An aspartate on a surface loop of the target, a DUF4274 domain-containing protein from Pseudomonas, formed salt bridges with three arginines of the starting nanobody (VHH). The surrounding site mixed further acidic residues with amide and aromatic side chains.

Target sequence: MEEPDLTPLILDVIREHLESATPADWHAYADGSNYSDNQPGLKWLLDQPSLEVATALTIYWNLGAAWYVAFEHVEQVDDAETFEMLRLIETRVQNGFYQGRSIWFDPMQSESARPDDYPDQPVNRPVPPAMLQVVNGTEYYDQELVQSEYDDGLPLHVSQRIHDLFDSL

Starting nanobody: QVQLVESGGGLVQAGGSLRLSCAASGITDPIYRMAWYRQDPGKQRALVARIYRSGRTYYDDSVKGRFTISRDNAKNTVHLQMNSLKPEDTAVYYCNARGIKGMRDYWGQGTQVTVSS

Predicted complex (target, then binder):
Amino acid sequence: MEEPDLTPLILDVIREHLESATPADWHAYADGSNYSDNQPGLKWLLDQPSLEVATALTIYWNLGAAWYVAFEHVEQVDDAETFEMLRLIETRVQNGFYQGRSIWFDPMQSESARPDDYPDQPVNRPVPPAMLQVVNGTEYYDQELVQSEYDDGLPLHVSQRIHDLFDSL
Amino acid sequence: QVQLVESGGGLVQAGGSLRLSCAASGITDPIYRMAWYRQDPGKQRALVARIYRSGRTYYDDSVKGRFTISRDNAKNTVHLQMNSLKPEDTAVYYCNARGIKGMRDYWGQGTQVTVSS
Repeated sequence: MEEPDLTPLILDVIREHLESATPADWHAYADGSNYSDNQPGLKWLLDQPSLEVATALTIYWNLGAAWYVAFEHVEQVDDAETFEMLRLIETRVQNGFYQGRSIWFDPMQSESARPDDYPDQPVNRPVPPAMLQVVNGTEYYDQELVQSEYDDGLPLHVSQRIHDLFDSL
Repeated sequence: QVQLVESGGGLVQAGGSLRLSCAASGITDPIYRMAWYRQDPGKQRALVARIYRSGRTYYDDSVKGRFTISRDNAKNTVHLQMNSLKPEDTAVYYCNARGIKGMRDYWGQGTQVTVSS
């Protein structure tokens, strides 16, 4: 007598969007989506060699990297999955896995999470220098524009499709 | 841990005003942004207004010029000044905050706003 779990259907809608989306759409998703719910989408993005370095860095800082500088080992944290994602992103950025460099990004000027968000946090493991780079792309992410075109990182029509799944109950 | 508590909702005649307030407590992280959403029965929550820690704001077109969002960073409090209210503004209004660590959303319980004609 339990209600159907819509999670697999919602994830399918998001995956279909991401698979056909532009680098700007991917960046909007990384910047705007709810990180309590978006890990399957983020993991898919992080596996794409064509991902923009700016987008990978956005995900990295939004996952809370500035907080996690206090911890060297996964046993020290409550959220092992996030900790392992941070290390994966570090490795892939350092190894040049992500090939897109069209989007400009400076972690210290981000409107979202920044390296200096936790000034009193002890630094027991500093982030690799590559995670602090400025990506000198020629395309700029416009926060005001995405408010009119995206609902928490998804185009309005994609967001409507997810709402329609709830209506089918 | 983190709690968002809305206040200031209620019944008001068309053309009137209300001021919604939301206080966030239990916060250990910086708050990236705070917002007000509305929800009509059977629909997704819809963004009404948002304010970032920088002070940058966004308003849905239907409320521009009538509603003003403001934030007290020292108290982690957000307000929505709702002027020139219309019956169409009737909804449950939710406070939302997004914390920097993991971009996690926190939600209030909602407050009813009813605008009579």

Residues are numbered sequentially along each chain, not by an antibody scheme. The aspartate was target D152, and its partners were binder R33, R50 and R98. CDR1 lay against target E111, S112 and Y118, CDR2 reached E144 and Q147, and CDR3 met N34, Y35, N62 and W67. All structures and all gains or losses in binding were computed, and none was checked by experiment.

The first round introduced G102N in CDR3, which was predicted to strengthen binding. The glycine had formed a backbone-to-backbone hydrogen bond with target N62, and the asparagine kept it without adding a contact of its own. Elsewhere, binder R98 came to rest against target N34, while binder R56 lost its salt bridge to target E144 and the backbone of binder K101 lost its hydrogen bond to target Y118. These contacts did not readily explain the gain. The variant became the current lead.

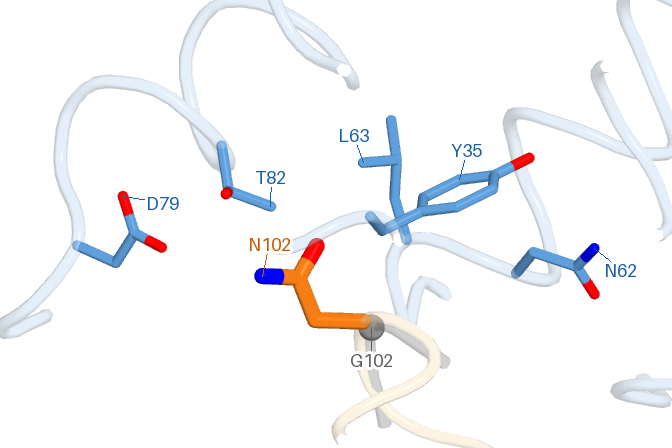
G102N with target Y35, N62, L63, D79 and T82, showing the old side chain in gray, the new one in orange and target residues in blue. Here and below, any dashes link polar atoms that lie close in one sampled model; the text follows the consensus of the predictions, so the two can differ.

With K101Y, at the adjacent CDR3 position, predicted affinity fell sharply. The lysine had lain against target W67. The tyrosine retained that contact, reached target G64 and Y68, and hydrogen-bonded to Y68, so the longer list of contacts did not account for the result. One possible cost was the removal of a positive charge from a binder facing an acidic protein. K101 was retained.

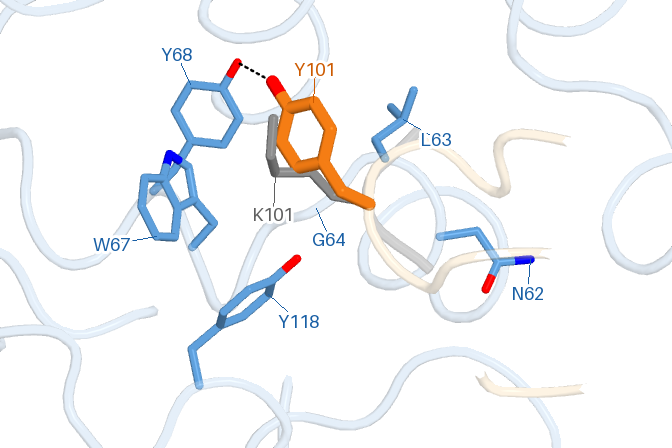
K101Y beside target G64, W67, Y68 and Y118.

The CDR1 substitution P30Y was predicted to weaken binding greatly. The proline had rested on target D117 and Y118, whereas the tyrosine variant could not be placed reliably on the target. A large aromatic ring may have fitted poorly here, or the loop may have depended on the restricted backbone of proline. The current lead was unchanged.

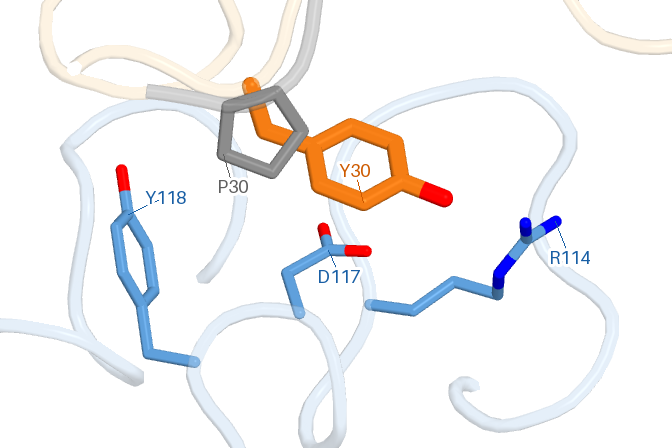
P30Y superimposed on the earlier design's pose, with target R114, D117 and Y118.

In the fourth round, I100L in CDR3 lowered predicted affinity. The isoleucine had touched target A113, D117 and Y118, but the leucine reached only the first two, and binder D29 also stopped packing against Y118. New hydrogen bonds from binder R98 and K101 evidently did not compensate. Leucine branches one carbon farther from the backbone than isoleucine, and that shape may have matched the target loop less well. The substitution was dropped.

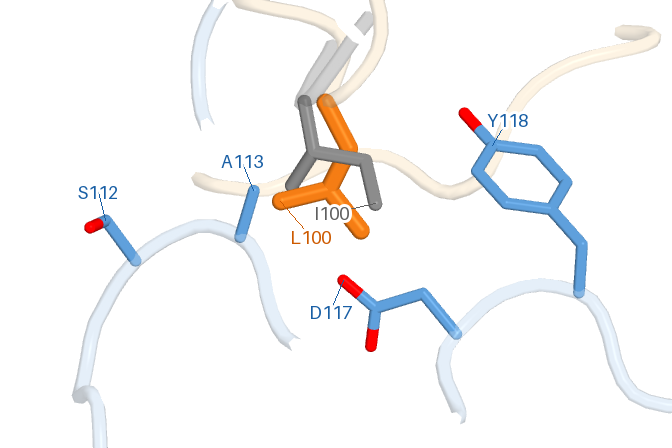
I100L alongside target S112, A113, D117 and Y118.

Y52T, in CDR2, brought a large fall in predicted affinity and was also discarded. The tyrosine had packed against Q147 on a target helix, while the shorter threonine hydrogen-bonded to target E111 instead. Binder S54 also gained a hydrogen bond to E111, and binder R56 lost its salt bridge with that glutamate. Small polar contacts appeared to be a poor exchange for the charge pair and an aromatic face against the helix.

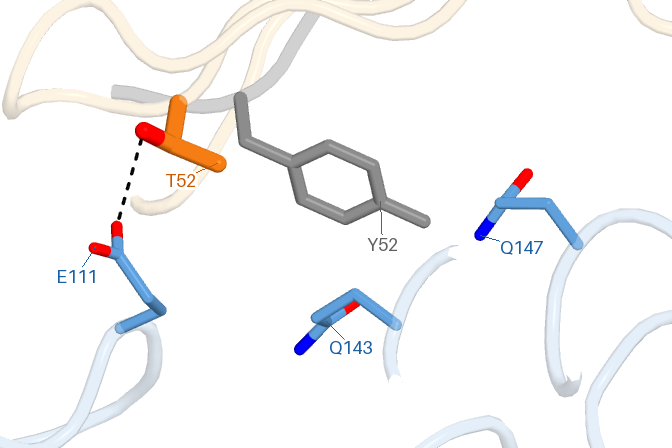
Y52T with target E111, Q143 and Q147.

The sixth round tested M103V in CDR3, and binding was predicted to be much weaker. The methionine had contacted target Y35, N62, S112 and A113, linking three separate stretches of the chain. No dependable binding arrangement emerged for the valine variant. A short, branched side chain probably could not span the surface that the long, flexible methionine covered, and M103 stayed.

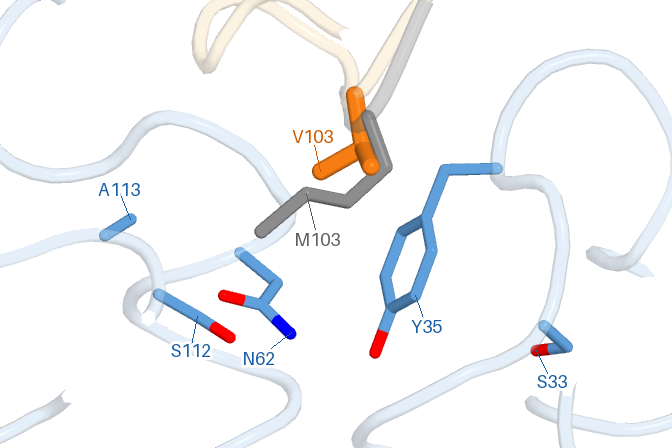
M103V among target S33, Y35, N62, S112 and A113.

Y52W, in CDR2, raised predicted affinity. Where the tyrosine had packed only against target Q147, the tryptophan covered both Q143 and Q147 and hydrogen-bonded to Q143. Binder R56 gained salt bridges to target D142 and E144, and binder Y58 settled against E144, although binder R98 and M103 lost packing with target N34 and S112, respectively. The two glutamines lay about one helical turn apart, and the broad indole ring plausibly suited that spacing. Together with the threonine result, this suggested a preference for a large aromatic surface. Y52W joined G102N in the current lead.

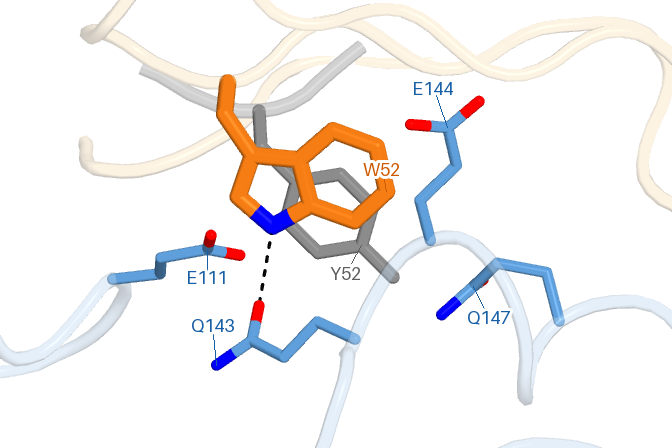
Y52W with target E111, Q143, E144 and Q147.

In the eighth round, the CDR3 substitution I100V was predicted to strengthen binding. Although smaller than isoleucine, the valine preserved the contacts with target A113, D117 and Y118. Binder Y58 gained a contact with target S148, while the hydrogen bond from binder W52 to target Q143 and the salt bridge from binder R56 to target E144 disappeared. Valine and isoleucine both branch at the beta carbon, and both reached Y118 where leucine had not, suggesting that this shape suited the position. The contacts left the advantage of valine over isoleucine unclear. I100V was carried forward.

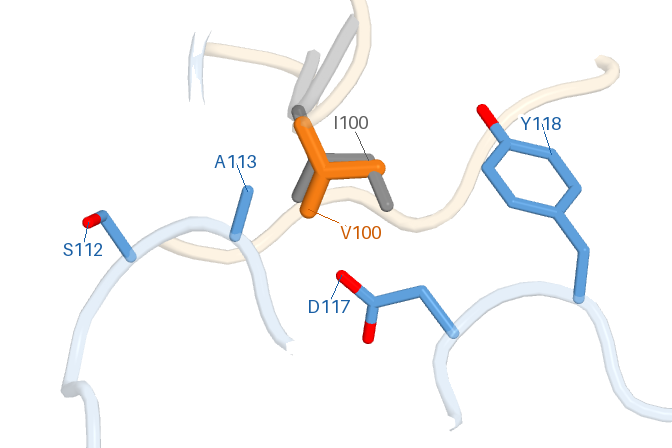
I100V alongside target S112, A113, D117 and Y118.

N102S, also in CDR3, caused predicted affinity to fall steeply. The asparagine had maintained the main-chain hydrogen bond to target N62, but the position of the serine variant on the target was too uncertain to assign contacts. Serine could in principle make the same bond, so that contact did not explain why asparagine outperformed both serine and glycine. An effect on loop conformation was one possibility. The current lead kept N102.

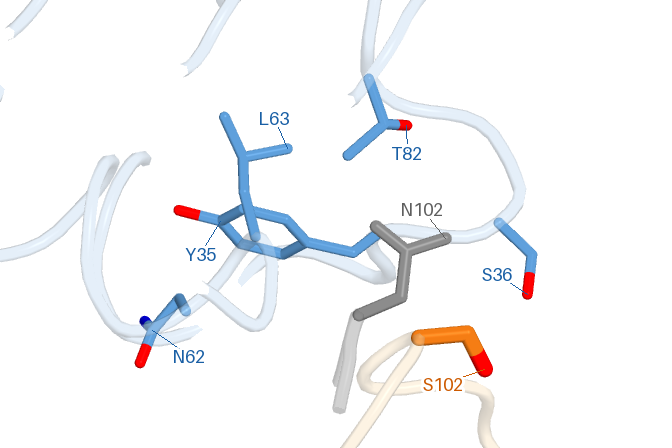
N102S near target Y35, S36, N62, L63 and T82.

The tenth round introduced R53G in CDR2, which was predicted to weaken binding severely. Despite lying near the like charge of target R114, the arginine had formed a salt bridge with target D117 and a hydrogen bond to the backbone of target S112. The glycine variant yielded no trustworthy model of the complex. Removing the side chain presumably eliminated both interactions and may also have loosened the loop, and R53 was kept.

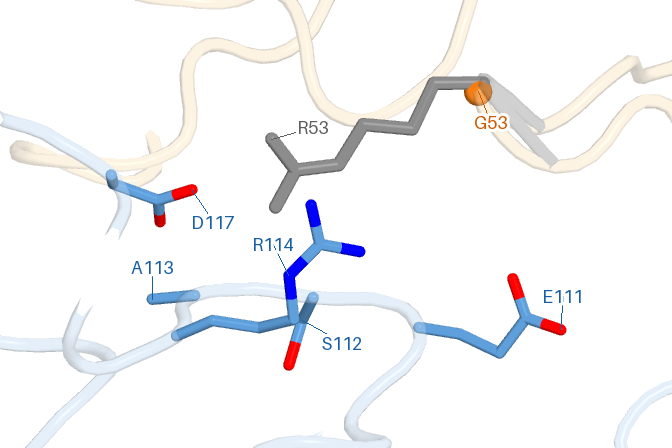
R53G superimposed on the earlier design's pose, with target S112, R114 and D117.

Y32T, in CDR1, left predicted affinity essentially unchanged. The tyrosine had lain against target E111 and S112, and the threonine kept only the S112 contact. The packing of the ring against E111 therefore seemed to contribute little. With no clear advantage, the substitution was not adopted.

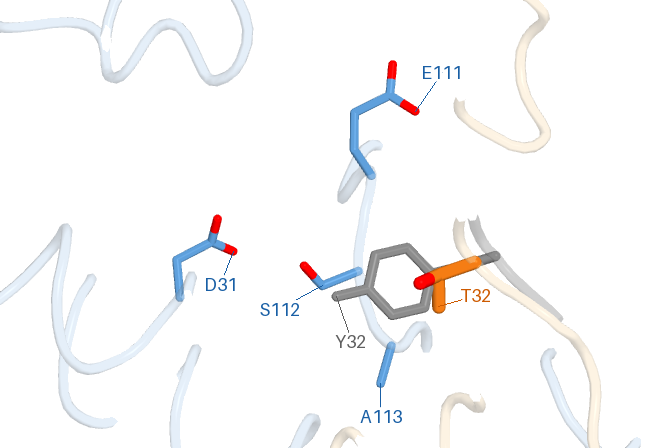
Y32T with target D31, E111, S112 and A113.

Predicted affinity fell with P30S in CDR1. In place of the proline's packing against target D117 and Y118, the serine only grazed D117. Binder W52 regained its hydrogen bond to target Q143, and binder Y58 lost contact with target S148. Because both a small polar residue and a large aromatic one had fared worse, the compact, rigid ring of proline appeared to matter, and it remained in the current lead.

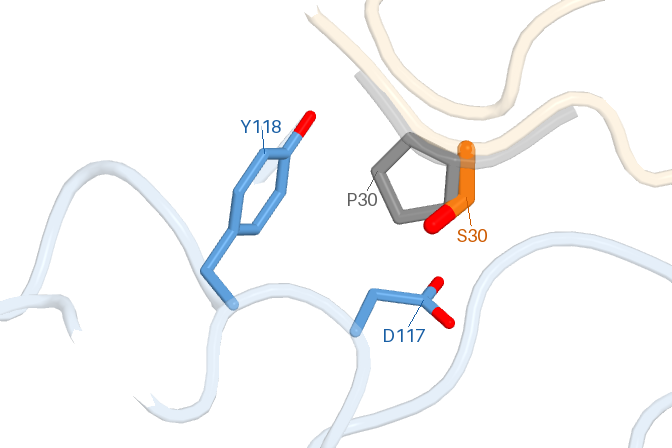
P30S beside target D117 and Y118.

In the thirteenth round, D29W in CDR1 was predicted to weaken binding substantially. The aspartate had both packed against and hydrogen-bonded to target Y118, whereas the tryptophan kept only the packing. Farther away, binder N102 lost its backbone bond to target N62, and binder Y58 lost its contacts with target E144 and S148. A carboxylate is a good acceptor for a tyrosine hydroxyl; the indole could not fill that role, and its bulk may have shifted the wider interface. D29 was retained.

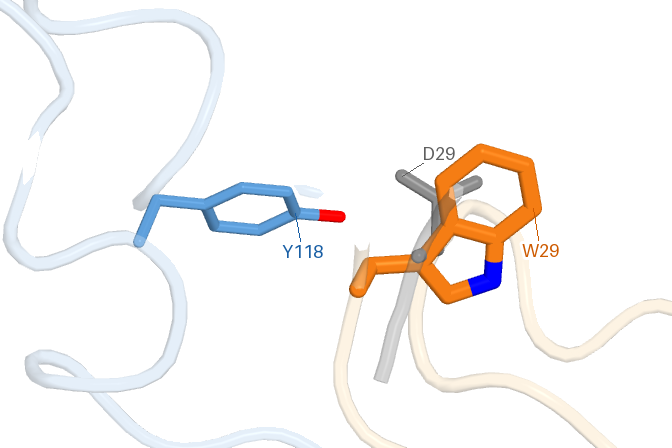
D29W beside target Y118.

Y32S, in CDR1, made no appreciable difference to predicted binding. Like threonine, the serine touched target S112 and gave up the tyrosine's contact with E111. Among the other shifts, binder R53 came to lie against target E111 and R114. The result supported the inference that this position did not need an aromatic ring, but the current lead kept Y32.

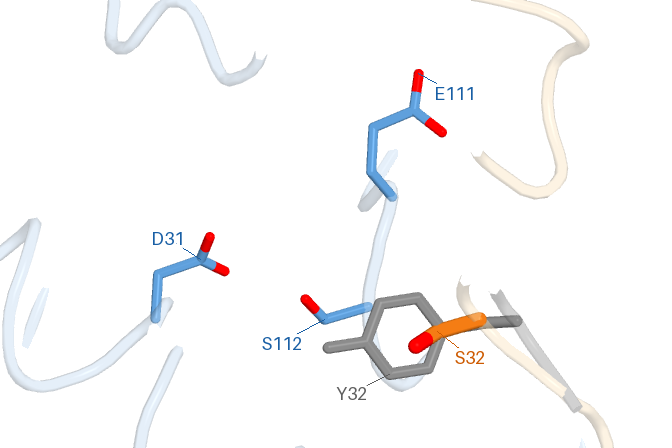
Y32S with target D31, E111 and S112.

With D105S in CDR3, predicted affinity fell markedly. The aspartate had hydrogen-bonded to target N34 while sitting close to the negative charge of target D152. The serine removed that possible repulsion but made only marginal contact with N34, and binder N102 lost its backbone bond to target N62. The hydrogen bonds around CDR3 seemed to outweigh both the charge relief and the contacts gained by binder Q44, R50 and W52. The substitution was rejected.

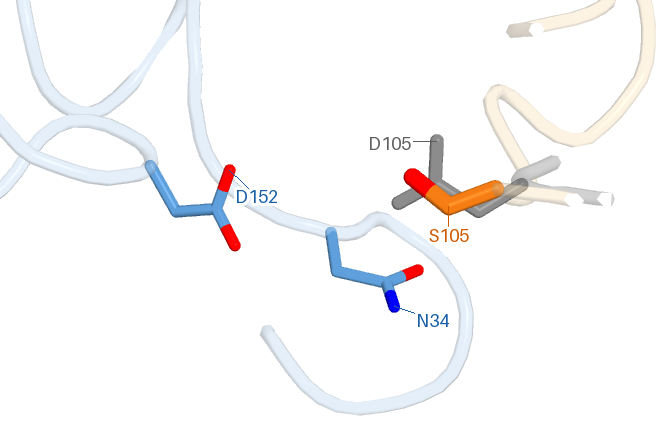
D105S with target N34 and D152.

The best design overall was the lead from the eighth round, carrying Y52W, I100V and G102N. Its interface was modelled with confidence, and it was predicted to bind much more strongly than the starting nanobody.

Final nanobody: QVQLVESGGGLVQAGGSLRLSCAASGITDPIYRMAWYRQDPGKQRALVARIWRSGRTYYDDSVKGRFTISRDNAKNTVHLQMNSLKPEDTAVYYCNARGVKNMRDYWGQGTQVTVSS

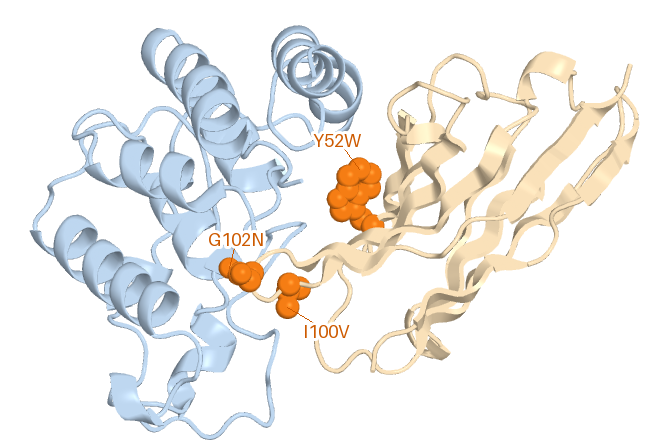
The whole final complex, with the target in pale blue, the binder in pale orange and the side chains that differ from the start as orange spheres.

Overall, the predictions favored a binder that fitted closely around target D117 and Y118, with a hydrogen-bonding aspartate at position 29, proline at 30, arginine at 53 and a beta-branched hydrophobic residue, preferably valine, at 100. Against target Q143 and Q147 they favored a large aromatic at 52, with tryptophan the best of those tried. In the rest of CDR3 they favored lysine at 101 against target W67, asparagine at 102 beside N62, methionine at 103 across Y35 and N62, and aspartate at 105 bonded to N34. Binder R33 and R98 still paired with target D152 in the final model, although neither was varied, and position 32 tolerated small hydroxyl-bearing residues. The predictions argued against bulky aromatics at 29, 30 and 101, serine at 30, leucine at 100, and shorter side chains at 52, 53, 102, 103 and 105.